# Mutating a minibinder against a decaprenylcistransferase

The binder covered a largely helical surface of di-trans,poly-cis-decaprenylcistransferase from Actinomycetota, where nonpolar side chains lay among charged ones. It was a 64-residue minibinder that met the target with its second and third helices. All structures and binding effects described here came from computation, not measurement.

Target sequence: MRKIFQRRVQLAETAVDNDATLVHVAIAGGSLSEWDQFESQWDQRLNELVQVVRGFGVKVLSLYPYGPDADDGRVRDVNFERSLSLGGVEIVVHSTTDGRQRICAALTNVEPSEIVTEGFLDRQLFGEAGNPDLVIVLGPANCLPASLVWELAYGEIVFVDQRWTGLSIESIEDAIQEYSLRHRRFGGVVT

Starting binder: GELEEFRRRLEEEVDKQPSKSIFVIYEIFLSFIKYLLKKGDKKEAIEALEIYREVTEEYDRRMR

Computed backbone of the complex, before any changes:
């Protein structure tokens, strides 16, 4: 009998192993133009995403555009910023395409006496949910999107080679399963 | 000072392997901004963010 078995029995008695909770998932993908063209399908997309992520215990789902919009400006009249609760999951949609702007806003909107720490920044940006545990970056490129800066500070990154308009729910499931394998094996790709 | 050294490190990485350095550039920035926040120096954190923006825009221009 190995000592690992005895330790495992003791842990099983005291906890339902809450070490690997996935609380906050972020998805970065699509231009604001793609989102605008997809507007009539947004409610369906949100419901599909919620059903998948809640199956893994996720409490917060954040959506980001990929980066700066290259369109001629007509899409800029559409505001996707919103927060809602659906199926027990809080959904936060961001329209700001530059993650540096979010950090700057958080840093400039503090009382002069406020001590600005990583924890303070996390609360300003994400509330009580904290930094994303998993960030799914949609295609077409395997590079860091401009819309994400602090959102990448602690979480795992999984790339999905699909565009927003063609995104399959199975691809999101696969990304979460890849996260679970990385987390179980030693915390993933960081470093 | 520290901001000038930070800029120099970022610019060196851009010069080494521009096509593969974006994650290293991000990690250098992340480490420095966390250090500045731990010090409580909000003004320097904002300046570091501006430097990061400048260097990453230069990197993007060289790539495309």
């Amino acid at each position: 009998m190995r000592k690992i078995f005895q330790r495992r029995v003791q842990l099983a008695e005291t906890a339902v192993d809450n070490d690997a909770t996935l609380v906050h998932v972020a998805i970065a993908g699509g231009s604001l133009s793609e989102w605008d063209q997809f507007e009539s399908q947004w409610d369906q997309r949100l419901n599909e995403l919620v059903q998948v992520v809640r199956g893994f215990g996720v409490k917060v789902l954040s959506l980001y555009p990929y980066g700066p919009d290259a369109d001629d400006g007509r899409v800029r009249d559409v505001n996707f910023e919103r927060s809602l609760s659906l199926g027990g999951v809080e959904i936060v949609v961001h329209s700001t395409t530059d993650g540096r702007q979010r950090i700057c806003a958080a840093l400039t909107n503090v009382e002069p006496s406020e001590i600005v720490t990583e924890g303070f920044l996390d609360r300003q940006l994400f509330g009580e949910a904290g930094n994303p545990d998993l960030v799914i970056v949609l295609g077409p490129a395997n590079c860091l999107p401009a819309s994400l800066v602090w959102e990448l500070a602690y979480g795992e990154i999984v790339f999905v080679d699909q565009r927003w308009t063609g995104l399959s729910i199975e691809s999101i499931e696969d990304a979460i399963q890849e996260y679970s394998l990385r987390h179980r094996r030693f915390g993933g790709v960081v470093t | 000072g520290e901001l000038e050294e930070f800029r120099r490190r970022l610019e060196e990485e851009v010069d080494k392997q521009p096509s593969k350095s974006i994650f290293v550039i991000y990690e250098i920035f992340l480490s420095f901004i966390k250090y500045l926040l731990k010090k409580g120096d909000k003004k320097e954190a904002i300046e570091a963010l501006e430097i990061y923006r400048e260097v990453t825009e230069e990197y993007d221009r060289r790539m495309r």

Every mutation was in the binder. Each design was built from and compared with the best design so far, and only improvements were carried forward.

## 1. Phe29→His

Grafting Phe29→His onto the starting design loosened its predicted grip on the target. Phe29, in helix 2, had rested against target Val149, whereas the histidine variant could not be placed with confidence. A smaller, more polar ring was probably a poorer partner for valine.

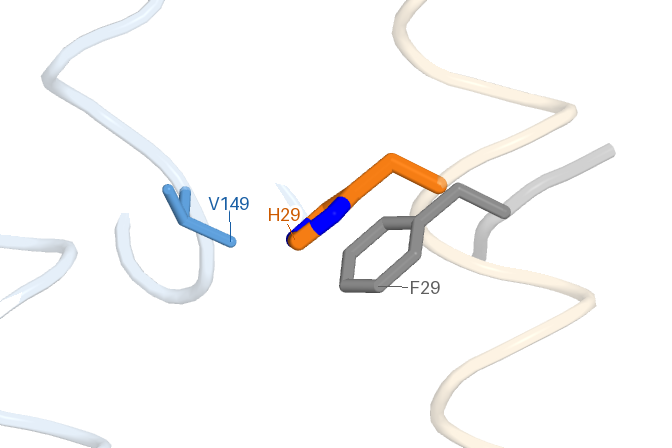
Phe29→His beside target Val149, with the old side chain in gray, the new one in orange and the target in blue. Throughout, dashed lines are the polar contacts of just the one model drawn; the text goes by what most predictions agree on, which may be fewer bonds.

## 2. Glu57→Val

Upon Glu57→Val, the complex was predicted to form less readily. Glu57, in helix 3, had only grazed target Arg100, and the variant had no reliable binding geometry. So slight a contact explained little, though lost charge attraction or valine's low helix propensity may have mattered.

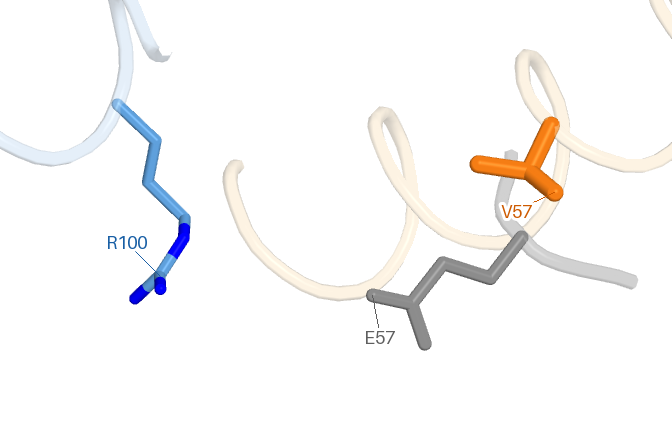
Glu57→Val with target Arg100.

## 3. Leu30→Phe/Lys34→Ile

The modelled interaction of the Leu30→Phe/Lys34→Ile variant lost much strength against the starting design. In helix 2, Leu30 had lain against target Trp150 and Ala153, and Lys34 against target Glu118, Trp150 and Tyr154. The variant's placement was uncertain. Phenylalanine may have crowded the site, or isoleucine may have suited the acidic neighbor poorly; the effects could not be separated.

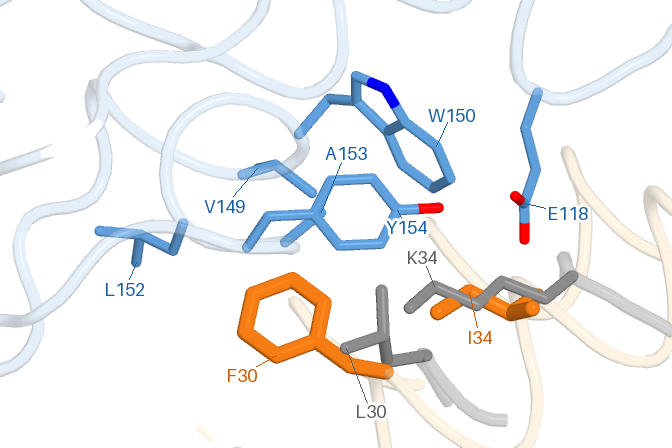
Leu30→Phe/Lys34→Ile with target Glu118, Trp150, Ala153 and Tyr154.

## 4. Lys42→Phe

Introducing Lys42→Phe greatly loosened the binder's predicted grip. Lys42, in helix 3, had leaned on target Leu107, and no dependable complex emerged after the swap. Although phenylalanine often pairs well with leucine, a rigid ring may not have fitted where a flexible chain had.

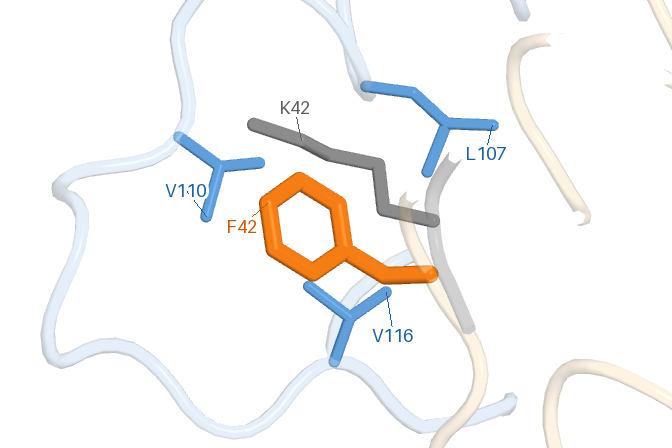
Lys42→Phe near target Leu107, Val110 and Val116.

## 5. Lys34→Arg/Leu49→Tyr

With Lys34→Arg/Leu49→Tyr, the complex was expected to form far less readily. Arginine preserved the positive charge that had faced target Glu118, while tyrosine replaced a helix 3 leucine nestled against target Arg100, Ile103 and Cys104. The variant could not be positioned reliably. Both replacements added bulk, and either could have spoiled the fit.

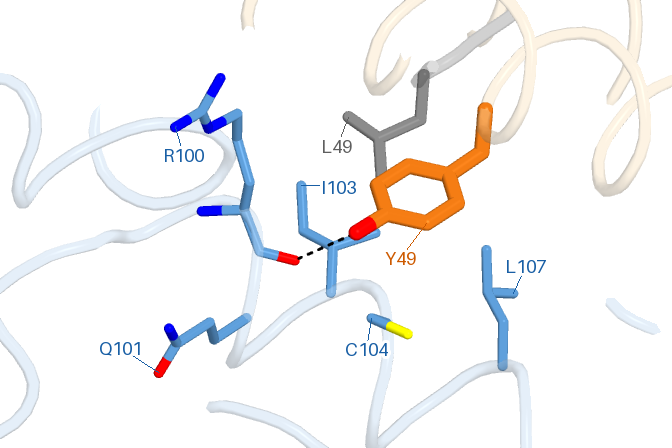
Leu49→Tyr among target Arg100, Ile103, Cys104 and Leu107.

## 6. Arg53→Asp

The computed interaction of the Arg53→Asp variant kept about the strength of the starting design. In helix 3, Arg53 had lain against target Arg100. Aspartate maintained that contact and added a salt bridge, while binder Phe23 reached target Asn142. The cost of stripping water from the charges may have offset their attraction. The mutation was not kept.

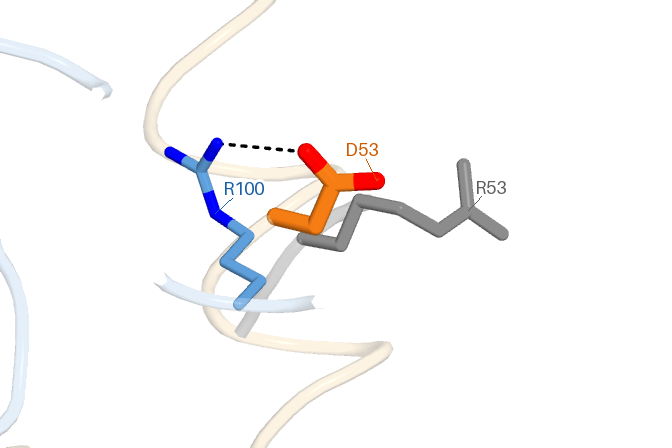
Arg53→Asp beside target Arg100.

## 7. Lys34→Asn

Placing Lys34→Asn in the starting design sharply weakened its predicted hold. No trustworthy arrangement replaced the one in which lysine met target Glu118, Trp150 and Tyr154. This single mutation suggested that position 34 benefited from length and charge: lysine can lay its carbon chain along aromatic rings and bring an amine near glutamate, whereas asparagine is short and neutral.

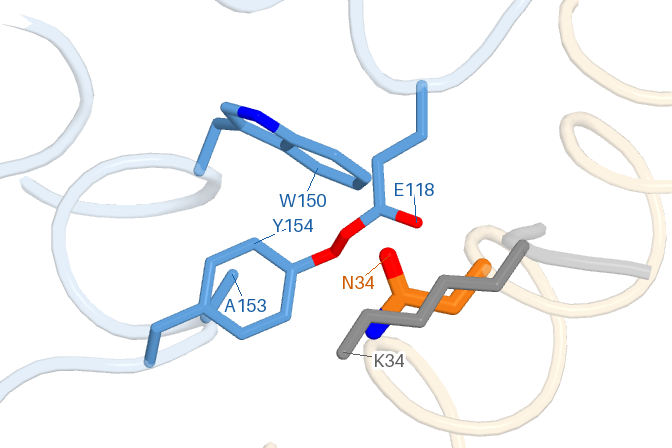
Lys34→Asn with target Glu118, Trp150, Ala153 and Tyr154.

## 8. Leu49→Tyr

Upon Leu49→Tyr alone, the modelled complex formed far less readily. Leucine had fitted against target Arg100, Ile103 and Cys104, but the tyrosine variant found no convincing position, perhaps because its ring was too large for the space. This mutation was therefore enough to cause a loss like that in design 5, leaving the effect of Lys34→Arg unresolved.

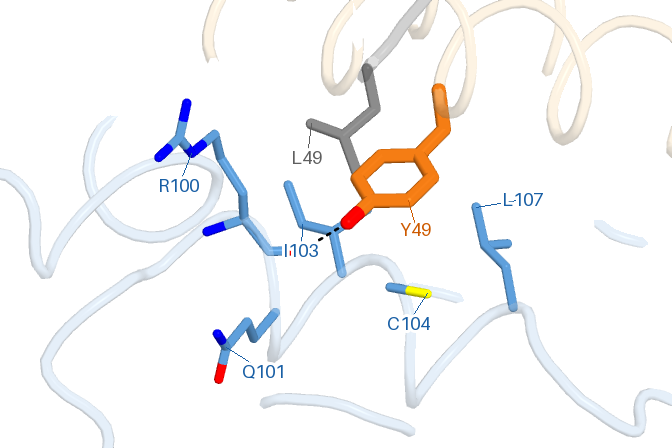
Leu49→Tyr with target Arg100, Gln101, Ile103, Cys104 and Leu107.

## 9. Asp60→Tyr

The predicted interaction of the Asp60→Tyr variant gained strength over the starting design. Asp60, late in helix 3, had made no lasting target contact. Tyrosine reached target Arg100 and Ala146, plausibly covering surface that the short carboxylate had left open. Elsewhere, binder Phe23 met target Asn142, binder Met63 met target Tyr66, and binder Lys42 traded target Leu107 for Val116. This became the best design so far.

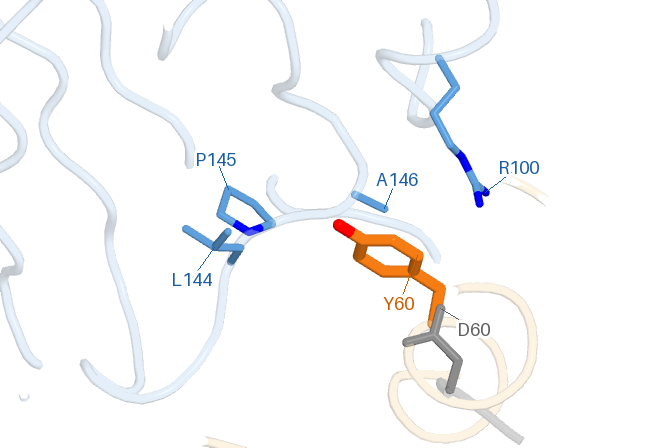
Asp60→Tyr near target Arg100, Leu144, Pro145 and Ala146, with the old binder laid onto the new pose.

## 10. Tyr26→Leu/Tyr60→Phe

Grafting Tyr26→Leu/Tyr60→Phe onto the best design so far greatly loosened its computed grip. Tyr26, in helix 2, had touched target Leu144, Val149 and Leu152 and hydrogen-bonded to the backbone of Val149 and Ala153. The variant's binding geometry was uncertain. Leucine's side chain cannot make those bonds, a likely cost, but binder position 60 also lost its hydroxyl near target Arg100 and Ala146.

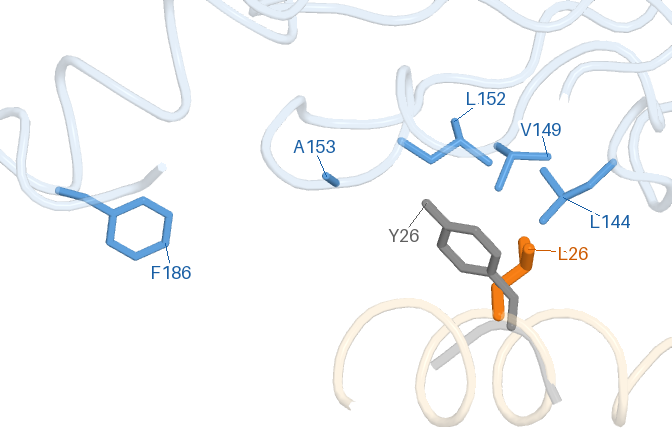
Tyr26→Leu among target Leu144, Val149, Leu152 and Ala153.

## 11. Phe29→Gly

After Phe29→Gly, the complex was predicted to form far less readily. Glycine gave up the ring's contact with target Val149. Binder Tyr26 also lost its packing and hydrogen bond there, and binder Phe23 left target Asn142, although binder Tyr60 gained target Leu144. The ring may have helped seat its neighbors, and glycine may also have destabilized helix 2.

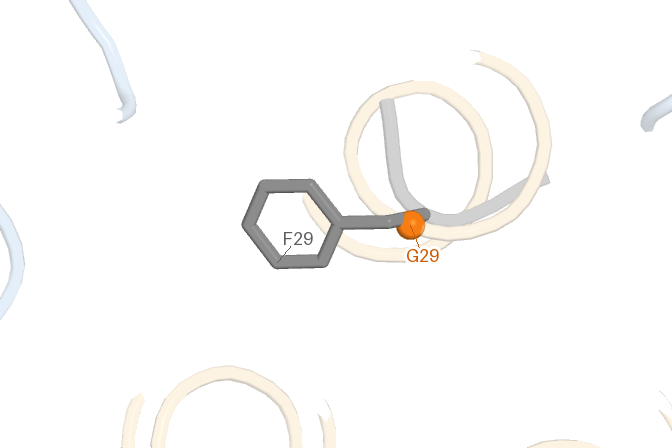
Phe29→Gly, with the old binder laid onto the new pose and no target residue close enough to draw.

## 12. Met63→Trp

The modelled interaction of the Met63→Trp variant lost strength against the best design so far. At the end of helix 3, methionine had touched target Tyr66; tryptophan also covered Gly67, Pro68 and the stretch from Cys143 to Ala146. However, the binder shifted, its Leu30 gaining target Leu152 and its Tyr26 losing the hydrogen bond to target Val149. Accommodating the large ring apparently cost more than the added surface returned.

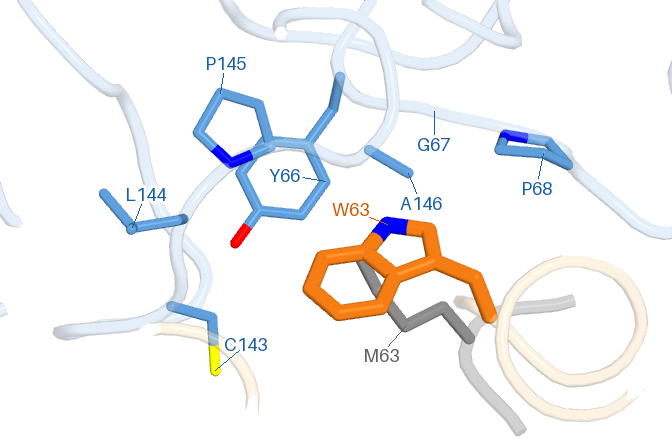
Met63→Trp with target Tyr66 to Pro68 and Cys143 to Ala146.

## 13. Glu27→Met/Phe29→Ile

Adding Glu27→Met/Phe29→Ile loosened the binder's predicted hold. In helix 2, Met27 reached target Met1 where glutamate had lacked a stable partner, but Ile29 did not maintain the contact with target Val149. Binder Tyr26 switched a backbone hydrogen bond from target Val149 to Pro145, and binder Thr56 and Tyr60 let go of target Arg100. Binder Leu30 gained target Val149 and Leu152. Losing Phe29 was a plausible cause, given designs 1 and 11, though it was not isolated here.

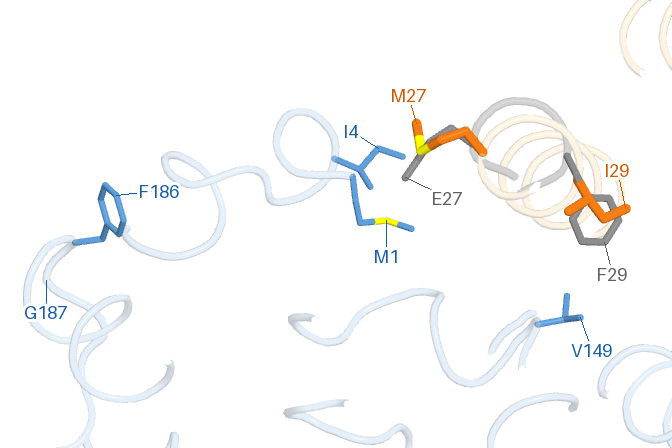
Glu27→Met/Phe29→Ile with target Met1, Ile4, Val149, Phe186 and Gly187.

## 14. Thr56→Leu/Glu57→Arg

Upon Thr56→Leu/Glu57→Arg, the computed complex formed far less readily. In helix 3, Thr56 had hydrogen-bonded to target Arg100, with Glu57 at the fringe of that residue. The variant could not be placed reliably. Leucine removed the hydroxyl and arginine put a positive charge near another, so either change could have been responsible.

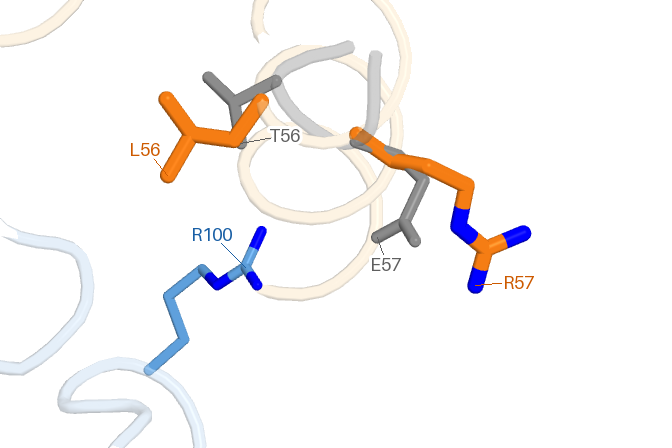
Thr56→Leu/Glu57→Arg near target Arg100, with the variant laid onto the earlier design's pose.

## 15. Tyr26→Ile/Leu49→Phe

The predicted interaction of the Tyr26→Ile/Leu49→Phe variant was far weaker than that of the best design so far. Ile26 retained only target Leu144, without tyrosine's hydrogen bonds to the backbone. Phe49 kept target Ile103 but exchanged Arg100 and Cys104 for Leu107. New hydrogen bonds from binder Lys42 to the backbone of target Glu111 and Pro112 evidently did not compensate. Both mutations may have contributed.

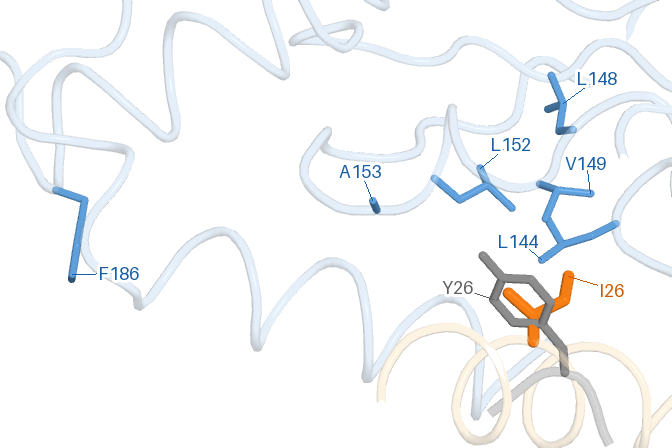
Tyr26→Ile among target Leu144, Val149, Leu152 and Ala153.

## 16. Lys20→Ala

Grafting Lys20→Ala onto the best design so far greatly improved its predicted grip. Neither residue, in the loop before helix 2, held any consistent target contact. Elsewhere, binder Leu37 gained target Trp150, and binder Tyr60 gained target Cys143 and a hydrogen bond to the Leu144 backbone. Binder Phe23, Lys42 and Tyr52 lost target Asn142, Val116 and Arg100, respectively. The contacts did not readily explain so large a gain; the altered loop may have let the helices settle differently. Ala20 was carried forward with Tyr60.

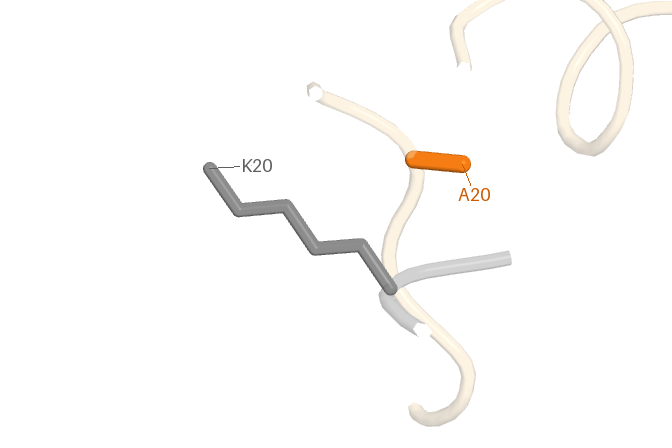
Lys20→Ala, with no target residue near enough to draw.

## 17. Leu49→Phe/Tyr52→Phe

With Leu49→Phe/Tyr52→Phe, the complex was expected to form far less readily. In helix 3, Phe49 kept target Ile103 but lost Arg100. Phe52 settled against target Arg100 and Val149, where tyrosine had only brushed Leu144 and Val149. Binder Tyr26 exchanged its backbone hydrogen bonds with target Val149 and Ala153 for one with Leu148. The result again fitted a poor tolerance for rings at position 49, although Tyr52→Phe could have shared the blame.

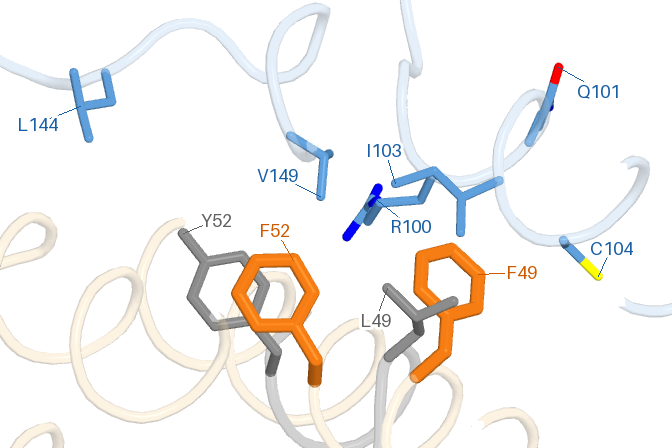
Leu49→Phe/Tyr52→Phe with target Arg100, Ile103, Leu144 and Val149.

## 18. Ile33→Phe/Tyr59→Phe

The modelled interaction of the Ile33→Phe/Tyr59→Phe variant gained strength over the best design so far. In helix 2, Ile33 had scarcely reached target Trp150, whereas phenylalanine lay against Ile103, Leu121 and Trp150. Binder Lys34 gained packing and a hydrogen bond with target Tyr154, while binder Leu37 left Trp150. Position 59, in helix 3, only skimmed target Asn142 before and after. Filling a nonpolar hollow with Phe33 seemed the likelier explanation, but neither mutation was tried alone. Both were kept.

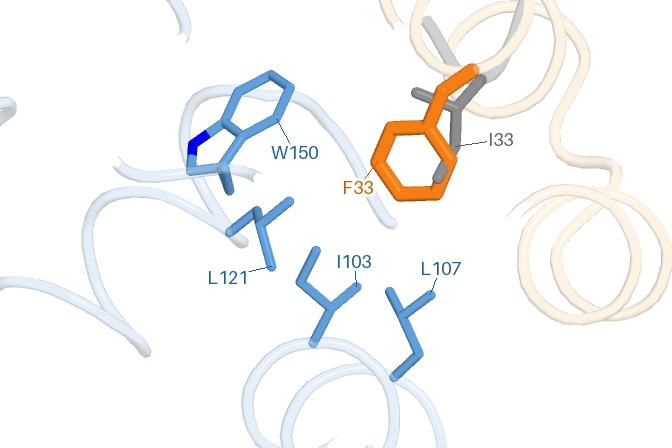
Ile33→Phe among target Ile103, Leu107, Leu121 and Trp150.

## The resulting design and the target's preferences

Design 18 was the best overall. It carried Lys20→Ala/Ile33→Phe/Tyr59→Phe/Asp60→Tyr and was predicted to bind far better than the start, with a confidently modelled interface.

Final binder: GELEEFRRRLEEEVDKQPSASIFVIYEIFLSFFKYLLKKGDKKEAIEALEIYREVTEEFYRRMR

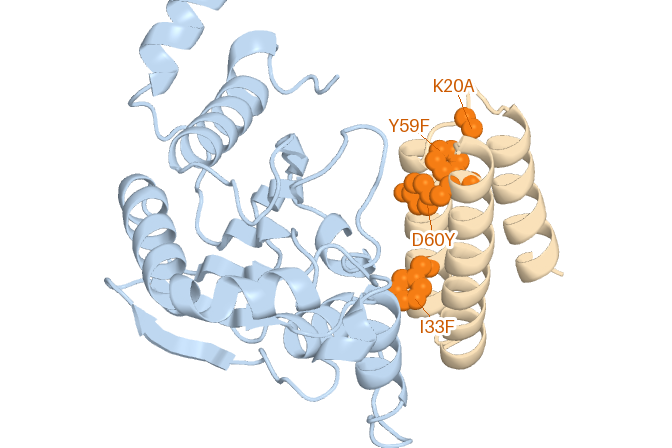
The final complex, with the target in pale blue, the binder in pale orange and side chains that differ from the start as orange spheres.

On helix 2, the predictions favored a mostly nonpolar face with well-placed polar groups. Tyr26 combined ring packing with hydrogen bonds to the target backbone at Val149 and Ala153. Phe29 covered target Val149, Leu30 met target Trp150 and Ala153, and Phe33 reached target Ile103, Leu121 and Trp150. The long, positive Lys34 suited target Glu118 and Tyr154.

On helix 3, they favored flexible Lys42 by target Leu107, aliphatic Leu49 against target Arg100 and Ile103, and Tyr60 at target Cys143 and Leu144. Designs fared better with Thr56 and Glu57 left in place, and with alanine rather than lysine at loop position 20.

The predictions argued against rings at binder positions 42 and 49, a short neutral residue at 34, tryptophan at 63 and the tested replacements of Phe29. Removing Tyr26 also fared badly, though only paired mutations tested it. Extra contacts alone were not enough: every design that lost the hydrogen bond from binder Tyr26 to target Val149 was predicted to bind more weakly, whatever it gained elsewhere.